Target, a DUF2867 domain-containing protein from Nocardia: MTRQRMSENHADIGPSRVDIVNTDAEMLAVSTLTNIQHTDAHLLRIDHAPDRDAEQWARAVMEDVPAEVRAALERAWQVIALRLTPGGTDAIAGWSIAHNRPDYVLLQAESALGFEGQLLFQCRQSGLVLATFVQFHDPASRTVWERVLPAHLGFVRSLLEAQIGKLA

Starting design, a 66-residue minibinder: SPHANDTPAEKAARAARIRAKLERMIRDGATEEEIEEVTAEVEDYAKKGSEFVTNELLFLLAVLLA

Modelled complex:
Amino acid sequence: MTRQRMSENHADIGPSRVDIVNTDAEMLAVSTLTNIQHTDAHLLRIDHAPDRDAEQWARAVMEDVPAEVRAALERAWQVIALRLTPGGTDAIAGWSIAHNRPDYVLLQAESALGFEGQLLFQCRQSGLVLATFVQFHDPASRTVWERVLPAHLGFVRSLLEAQIGKLA
Amino acid sequence: SPHANDTPAEKAARAARIRAKLERMIRDGATEEEIEEVTAEVEDYAKKGSEFVTNELLFLLAVLLA
């Protein structure tokens, strides 16, 4: 039995094209975590996708953002103690690139609080998937993650929704 | 709400003050009274604040409360 509000996708509810979706086997198969303990996924629906690979999408979503948005993301990442990699070809917004293929890119960062997080950007016919995977090594880190989760989901939705105006 | 008539600049300044307070409290700790006050400030901001800034403040508050 699905949760009423969380499992209802309203593809025709006005301009929003960001749906919460279940994490499926294709998404999970990309992950290198040995024991995934949290997943979430959103689909940005795109009727006429630009000719972009997954890395270009990840940079559009996480790097090509207003300075205020970039600062807010950096503060959020700092307070959950993510160990981000300084800029370079092997990172997107400081997240280390674990896998990079035309149709998906997997980003990874360890938290000093004792969890490992991954972000999956995956290109699909229906649009762009952004999925989050988390594995906890320290039980206290799970408590922190569970507390920030609603705000994390809000950030993900807002970042994806911002792409809609850029594609117009 | 005492902030119902804030201009955009006043709303931004209020968000900046709440953010700085949360960051200090996460770094240095806070009394129960300070936590109650900042919680109320974030909740009040959320009523009329921008969605993205609201999510940022809620994220910081969640870390403080953890």

The site lay across helices of the target. Its middle was hydrophobic, lined by Ala76, Val79, Ile80, Val148, Ala151 and Phe155, with Arg75, Arg147, Ser158 and Glu161 offering polar groups around it. The binder laid its third helix along this surface, while its first helix reached the target's Arg75. All structures and binding effects described here were predicted computationally, and none is an experimental finding.

Each mutant was made from the best design so far and compared with it. Replacements were carried forward only when the mutant improved on that design.

## Mutant 1: E56R+F59L

Variant E56R+F59L was predicted to behave as a severely compromised binder and was dropped. In the starting binder's third helix, Glu56 formed a salt bridge with target Arg75, and Phe59 lay against the hydrophobic middle of the site. The mutant could not be placed reliably on the target. Charge repulsion from the new arginine and poorer filling by leucine were both plausible causes, but could not be separated.

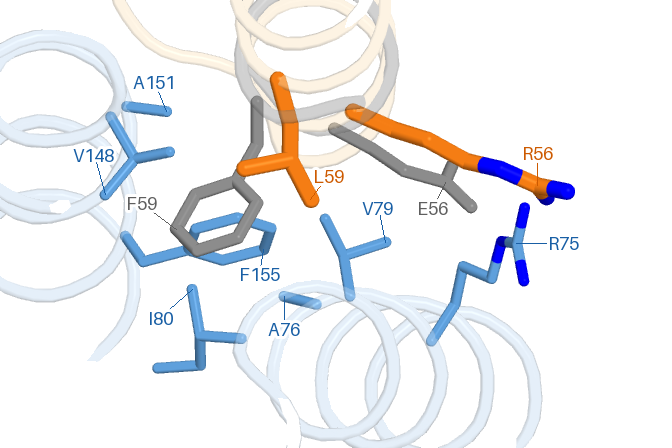
E56R+F59L, with old side chains in gray, new ones in orange, and target residues including Arg75, Val79 and Phe155 in blue. Throughout, dashed lines are the polar contacts of just the one model drawn; some don't hold up in repeat predictions, and the text doesn't count them.

## Mutant 2: A62G

Predicted status of A62G: affinity greatly improved over the starting design. Binder Ala62, late in the third helix, had pressed against target Arg147 and Val148, whereas glycine only grazed them. Glycine usually costs a helix some stability, so the gain suggested that even a methyl group crowded this spot. A62G was carried forward.

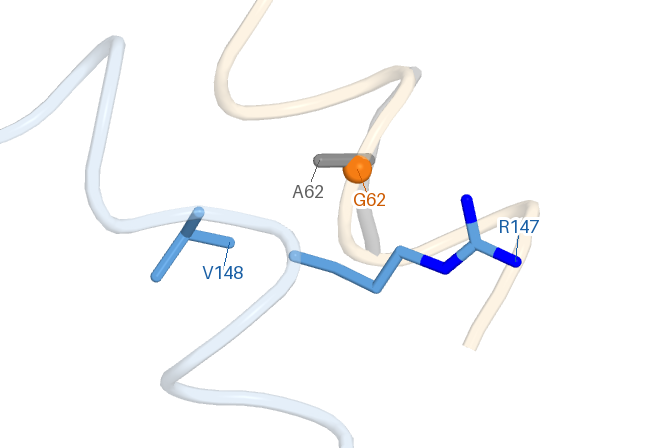
A62G beside target Arg147 and Val148.

## Mutant 3: F52W+L58I

The F52W+L58I variant was expected to bind less tightly than the best design so far. Early in the binder's third helix, Trp52 kept phenylalanine's contacts with target Val69, Phe155 and Ser158 but exchanged Ala72 for Leu159. Binder Ile58 settled against target Ala151, which leucine had only brushed. The larger indole may have shifted the helix unfavorably, though the branched isoleucine could also have contributed. Neither was kept.

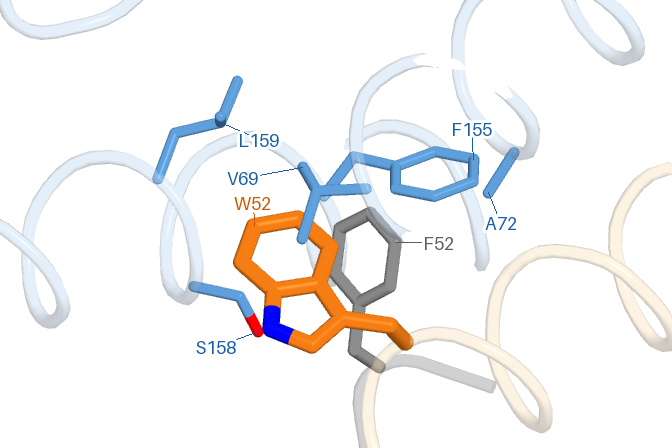
F52W among target Val69, Ala72, Phe155, Ser158 and Leu159.

## Mutant 4: R19M+L65F

As a result of R19M+L65F, much predicted affinity was lost, and the pair was set aside. In the binder's first helix, Met19 still lay against target Arg75, without arginine's like charge. Near the binder's end, Phe65 rested on target Arg147 as leucine had. Removing a repulsion would ordinarily help, so these contacts did not explain the loss.

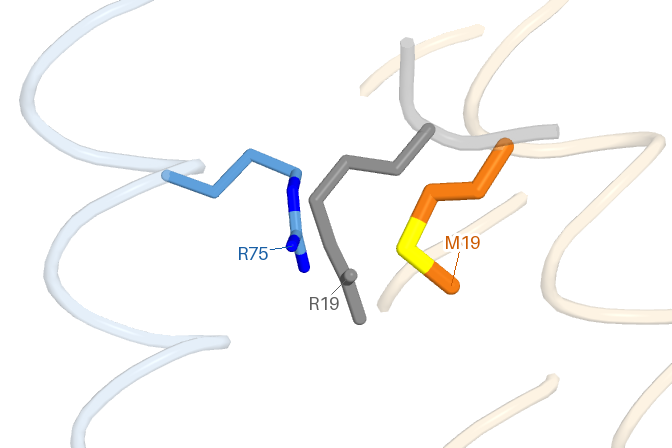
R19M next to target Arg75.

## Mutant 5: E56I

Variant E56I behaved as a compromised binder in the predictions. Isoleucine preserved glutamate's packing against target Ala72 and Phe155 and added packing against Arg75 and Ala76, but could not form the salt bridge to Arg75. The charge pair appeared to be worth more than the extra nonpolar contact, and the binder kept Glu56.

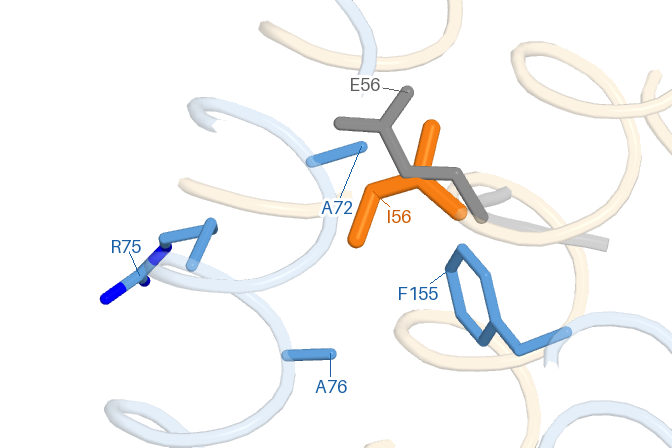
E56I with target Ala72, Arg75, Ala76 and Phe155.

## Mutant 6: E23Q

Predicted status of E23Q: affinity roughly retained from the best design so far, which stayed unchanged. From the binder's first helix, Glu23 had made its own salt bridge to target Arg75, a residue that the neutral glutamine scarcely reached. This bridge seemed dispensable, perhaps because binder Glu56 still paired with the same arginine.

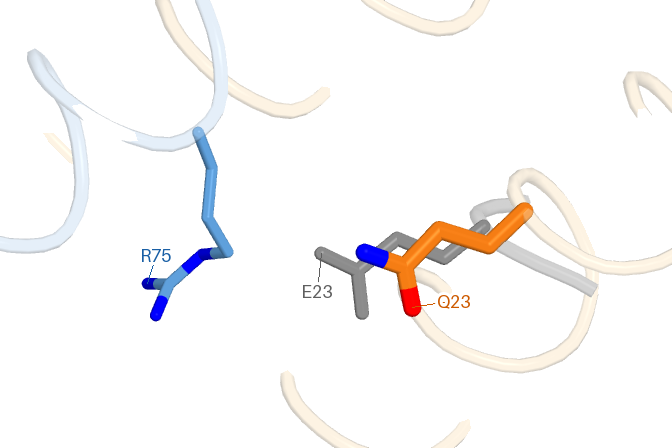
E23Q next to target Arg75.

## Mutant 7: F59E

The F59E variant was expected to bind less tightly than the best design so far and was not kept. Binder Glu59 still touched target Ala76, Val79, Ile80 and Val148, but lost the ring's contacts with Ala151 and Phe155. A carboxylate gives up favorable interactions with water on entering such a nonpolar patch, which probably added to the cost of the lost packing.

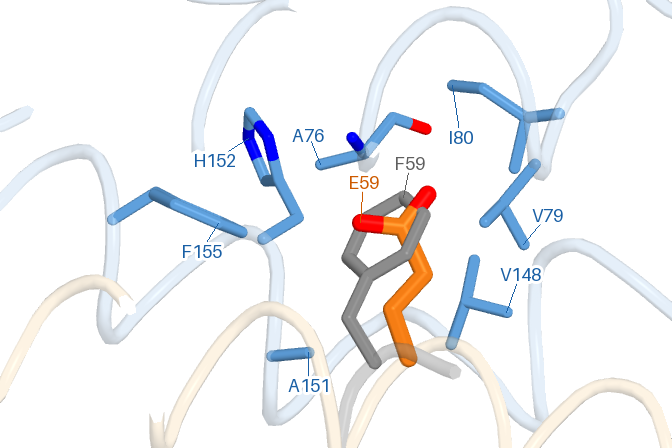
F59E amid target residues including Val79, Ile80, Val148 and Phe155.

## Mutant 8: L58Y+G62D

As a result of L58Y+G62D, computed affinity fell sharply, and both replacements were discarded. Binder Tyr58 made no lasting contact, giving up leucine's light touch on target Ala151. Binder Asp62 pressed on target Arg147 and Val148, where glycine had left room, and formed no salt bridge with the arginine. Renewed crowding would fit the alanine result, although the tyrosine's share was unknown.

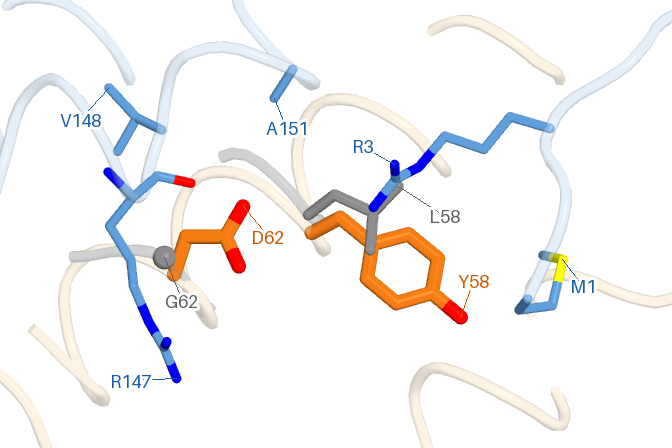
L58Y+G62D with target residues including Arg147, Val148 and Ala151.

## Mutant 9: E51H+F52I

Variant E51H+F52I was modelled as about equivalent to the best design so far and was not adopted. Binder His51 removed a negative charge near target Glu161 and just brushed Ser158. Binder Ile52 held on to target Val69, Phe155 and Ser158 but lost Ala72. An aromatic ring at position 52 thus seemed unnecessary in this pairing, though a gain from one replacement could have hidden a loss from the other.

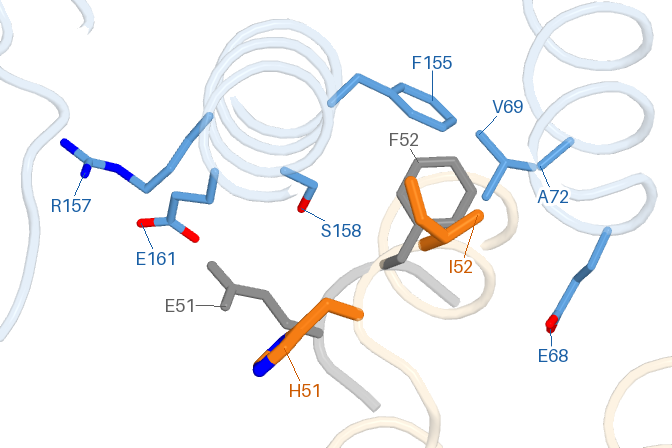
E51H+F52I near target residues including Val69, Phe155, Ser158 and Glu161.

## Mutant 10: R19V+A66L

Predicted status of R19V+A66L: affinity greatly diminished versus the best design so far. Binder Val19 stayed against target Arg75, without the like charge. At the binder's C-terminus, Leu66 added target Thr143 to alanine's contacts with Val144 and Arg147. Bulk at the terminus may have been unwelcome, or binder Arg19 may have mattered more than its contacts implied. Neither replacement was kept.

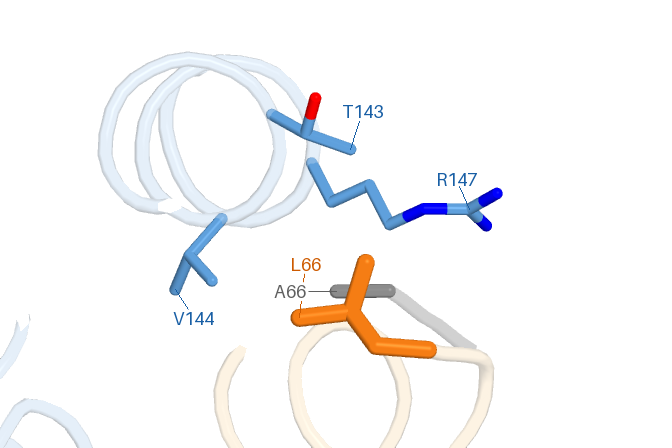
A66L beside target Thr143, Val144 and Arg147.

## Mutant 11: A66Y

The A66Y variant was expected to bind far less tightly than the best design so far and was dropped. Binder Tyr66 lay against target Thr143 and Val144 but lost alanine's contact with Arg147. Contacts also shifted at the other end of the helix, where binder Phe52 left target Ala72. With only one replacement involved, this was firmer evidence that a large terminal side chain fitted poorly.

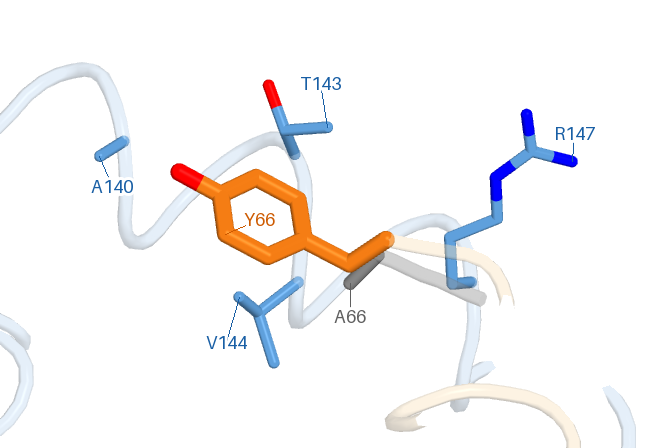
A66Y beside target Ala140, Thr143, Val144 and Arg147.

## Mutant 12: L58R+F59M

As a result of L58R+F59M, predicted affinity was gained. Binder Met59 kept all of phenylalanine's partners in the hydrophobic middle and also reached target His152, while binder Arg58, like leucine, only skimmed target Ala151. Elsewhere, binder Glu51 gained a hydrogen bond to target Ser158, and binder Glu56 moved its packing from target Phe155 to Arg75. Flexible methionine may have followed the surface better than a rigid ring, and arginine may have suited a position at the interface's margin, but neither was tested alone. Both were carried forward with A62G.

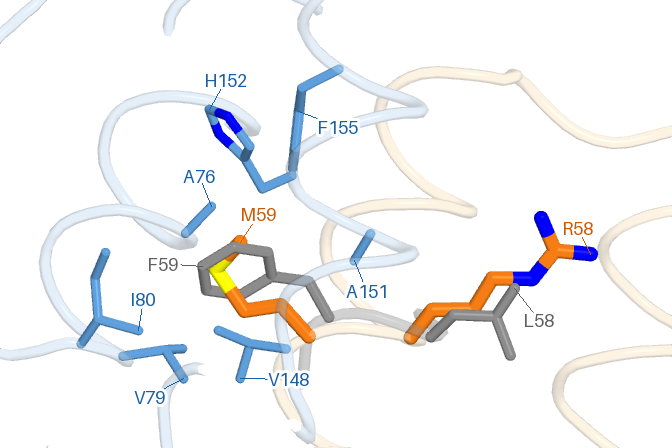
L58R+F59M among target residues including Val79, Ala151, His152 and Phe155.

## Mutant 13: L65M

Variant L65M was predicted to behave much like the best design so far. At the end of the binder's third helix, methionine leaned on target Arg147 just as leucine had. Either could presumably cover the nonpolar stretch of the arginine side chain, and the binder retained Leu65.

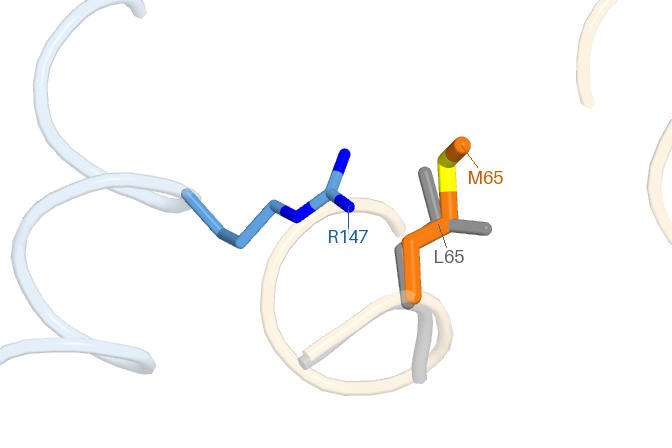
L65M next to target Arg147.

## Mutant 14: N55Q

Computed status of N55Q: affinity about level with the best design so far. Binder Asn55, in the third helix, had hydrogen-bonded to the backbone of target Gly154. The longer glutamine lost that bond but still covered target Gly154 and Phe155, and the bond from binder Glu51 to target Ser158 also disappeared. These bonds apparently added little, perhaps because water could substitute for them. N55Q was not retained.

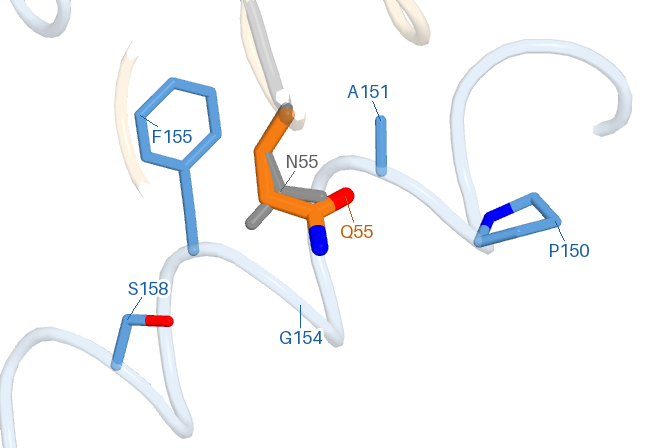
N55Q near target residues including Gly154, Phe155 and Ser158.

## Mutant 15: F52V+E56Q

The F52V+E56Q variant was expected to bind far less tightly than the best design so far and was discarded. Binder Phe52 had by now been touching target Val69, Phe155, Ser158 and Leu159, and the shorter valine reached only Val69 and Phe155. Binder Gln56 stayed against target Ala72 and Arg75 but lacked the salt bridge. Reduced packing and the missing charge could each have contributed.

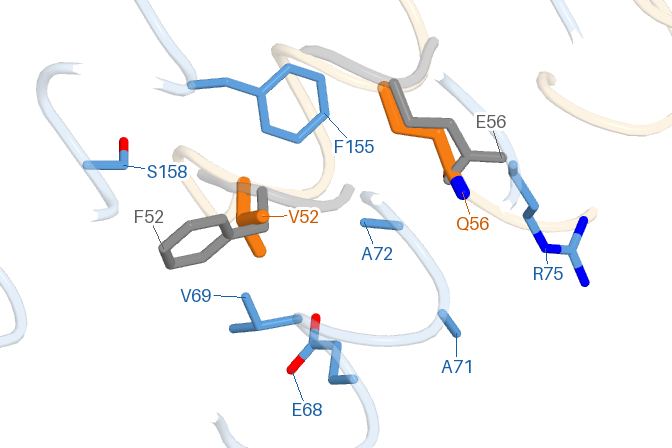
F52V+E56Q with target residues including Val69, Ala72, Arg75 and Phe155.

## Mutant 16: E51D+L60V

As a result of E51D+L60V, modelled affinity was lost, so neither replacement was kept. The shorter binder Asp51 gave up the hydrogen bond to target Ser158 while remaining near the like charge of Glu161. Binder Val60 touched target Val79 as leucine had. Both new residues favor helices less than those they replaced, so a less stable third helix was another possible cause.

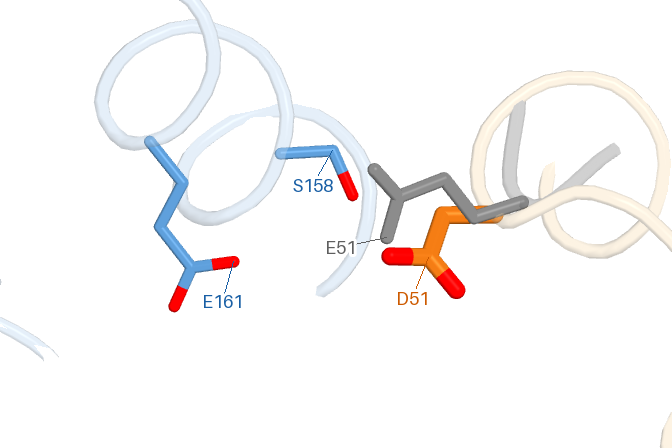
E51D beside target Ser158 and Glu161.

## Mutant 17: N55F

Variant N55F behaved in the predictions as roughly equivalent to the best design so far, which it did not replace. Binder Phe55 lay over target Gly154 and Phe155 without asparagine's backbone hydrogen bond, while binder Ser50 gained a bond to target Glu68. Position 55 seemed to tolerate quite different side chains, possibly because the target's glycine left room for them.

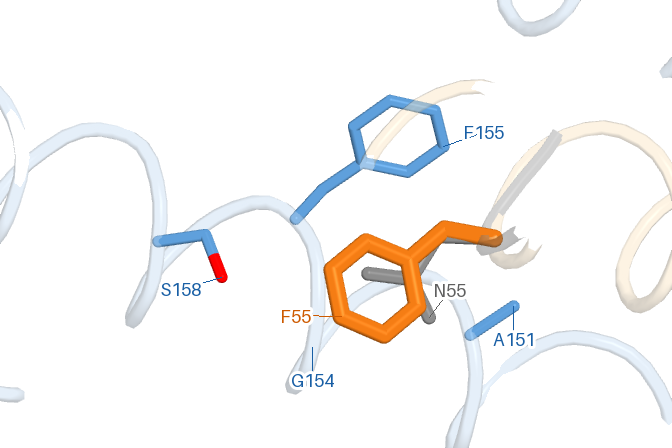
N55F with target Ala151, Gly154, Phe155 and Ser158.

## Mutant 18: E56W

Predicted status of E56W: affinity greatly diminished versus the best design so far. Binder Trp56 rested on target Arg75 and Ala76 but lost both the salt bridge and the contact with Ala72. Binder Arg19 also stopped packing against target Arg75. The bulky ring probably disturbed this region in addition to removing its charge pair, and the replacement was dropped.

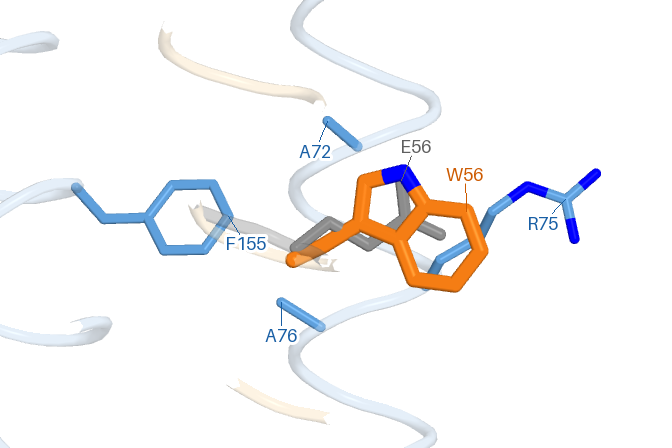
E56W with target Ala72, Arg75, Ala76 and Phe155.

## Mutant 19: K48H+N55H

The K48H+N55H variant was expected to bind more tightly than the best design so far. Binder His55 preserved asparagine's packing on target Gly154 and Phe155 and its bond to the Gly154 backbone, and added a hydrogen bond to Ser158. Position 48, in the binder's second helix, had no persistent target contact as lysine or histidine, though nearby Ser50 gained a bond to target Glu68. Histidine's ability to hydrogen-bond through both ring nitrogens offered a plausible explanation at position 55, but an indirect effect of K48H could not be excluded. Both replacements were kept.

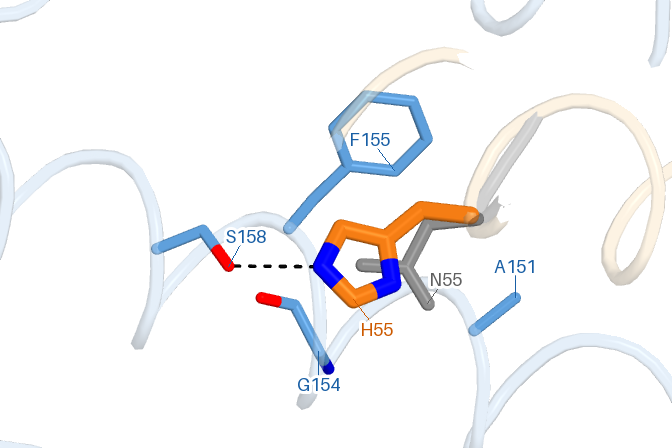
N55H with target Ala151, Gly154, Phe155 and Ser158.

## The resulting design and what the target favored

The best design overall carried K48H+N55H+L58R+F59M+A62G: SPHANDTPAEKAARAARIRAKLERMIRDGATEEEIEEVTAEVEDYAKHGSEFVTHELRMLLGVLLA

It was predicted to bind far better than the starting design, and its interface was modelled with confidence.

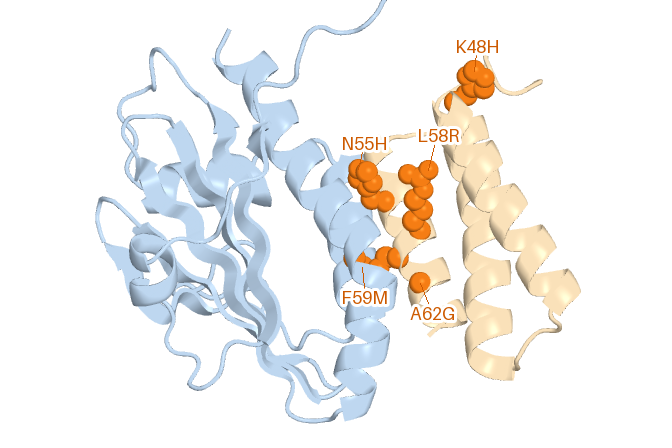
The whole final complex, with the target in pale blue, the binder in pale orange, and side chains that differ from the start as orange spheres.

The predictions favored a binder whose third helix placed a sizeable nonpolar side chain at position 59, against the patch around target Val79, Val148 and Phe155. Methionine, introduced together with binder Arg58, served best, and glutamate was unfavorable. They also favored binder Glu56 opposite target Arg75: every mutant that replaced it fared worse, whereas the bridge from binder Glu23 could be spared. Binder position 52 supplied further hydrophobic packing as phenylalanine. Isoleucine was tolerated there, and tryptophan and valine appeared in poorer mutants, though each came with a second replacement.

Toward target Val144, Arg147 and Val148, the predictions favored small binder residues, glycine at 62 and alanine at 66. Binder position 55 was permissive, with the best design using a histidine that bonded to both target Gly154 and Ser158, and position 65 accepted leucine or methionine. Binder Arg19 was safest left alone, although it was only ever replaced as part of a pair. The changes that the predictions most clearly argued against were removing the acid at binder position 56, placing one at 59, and adding bulk at 62 or 66.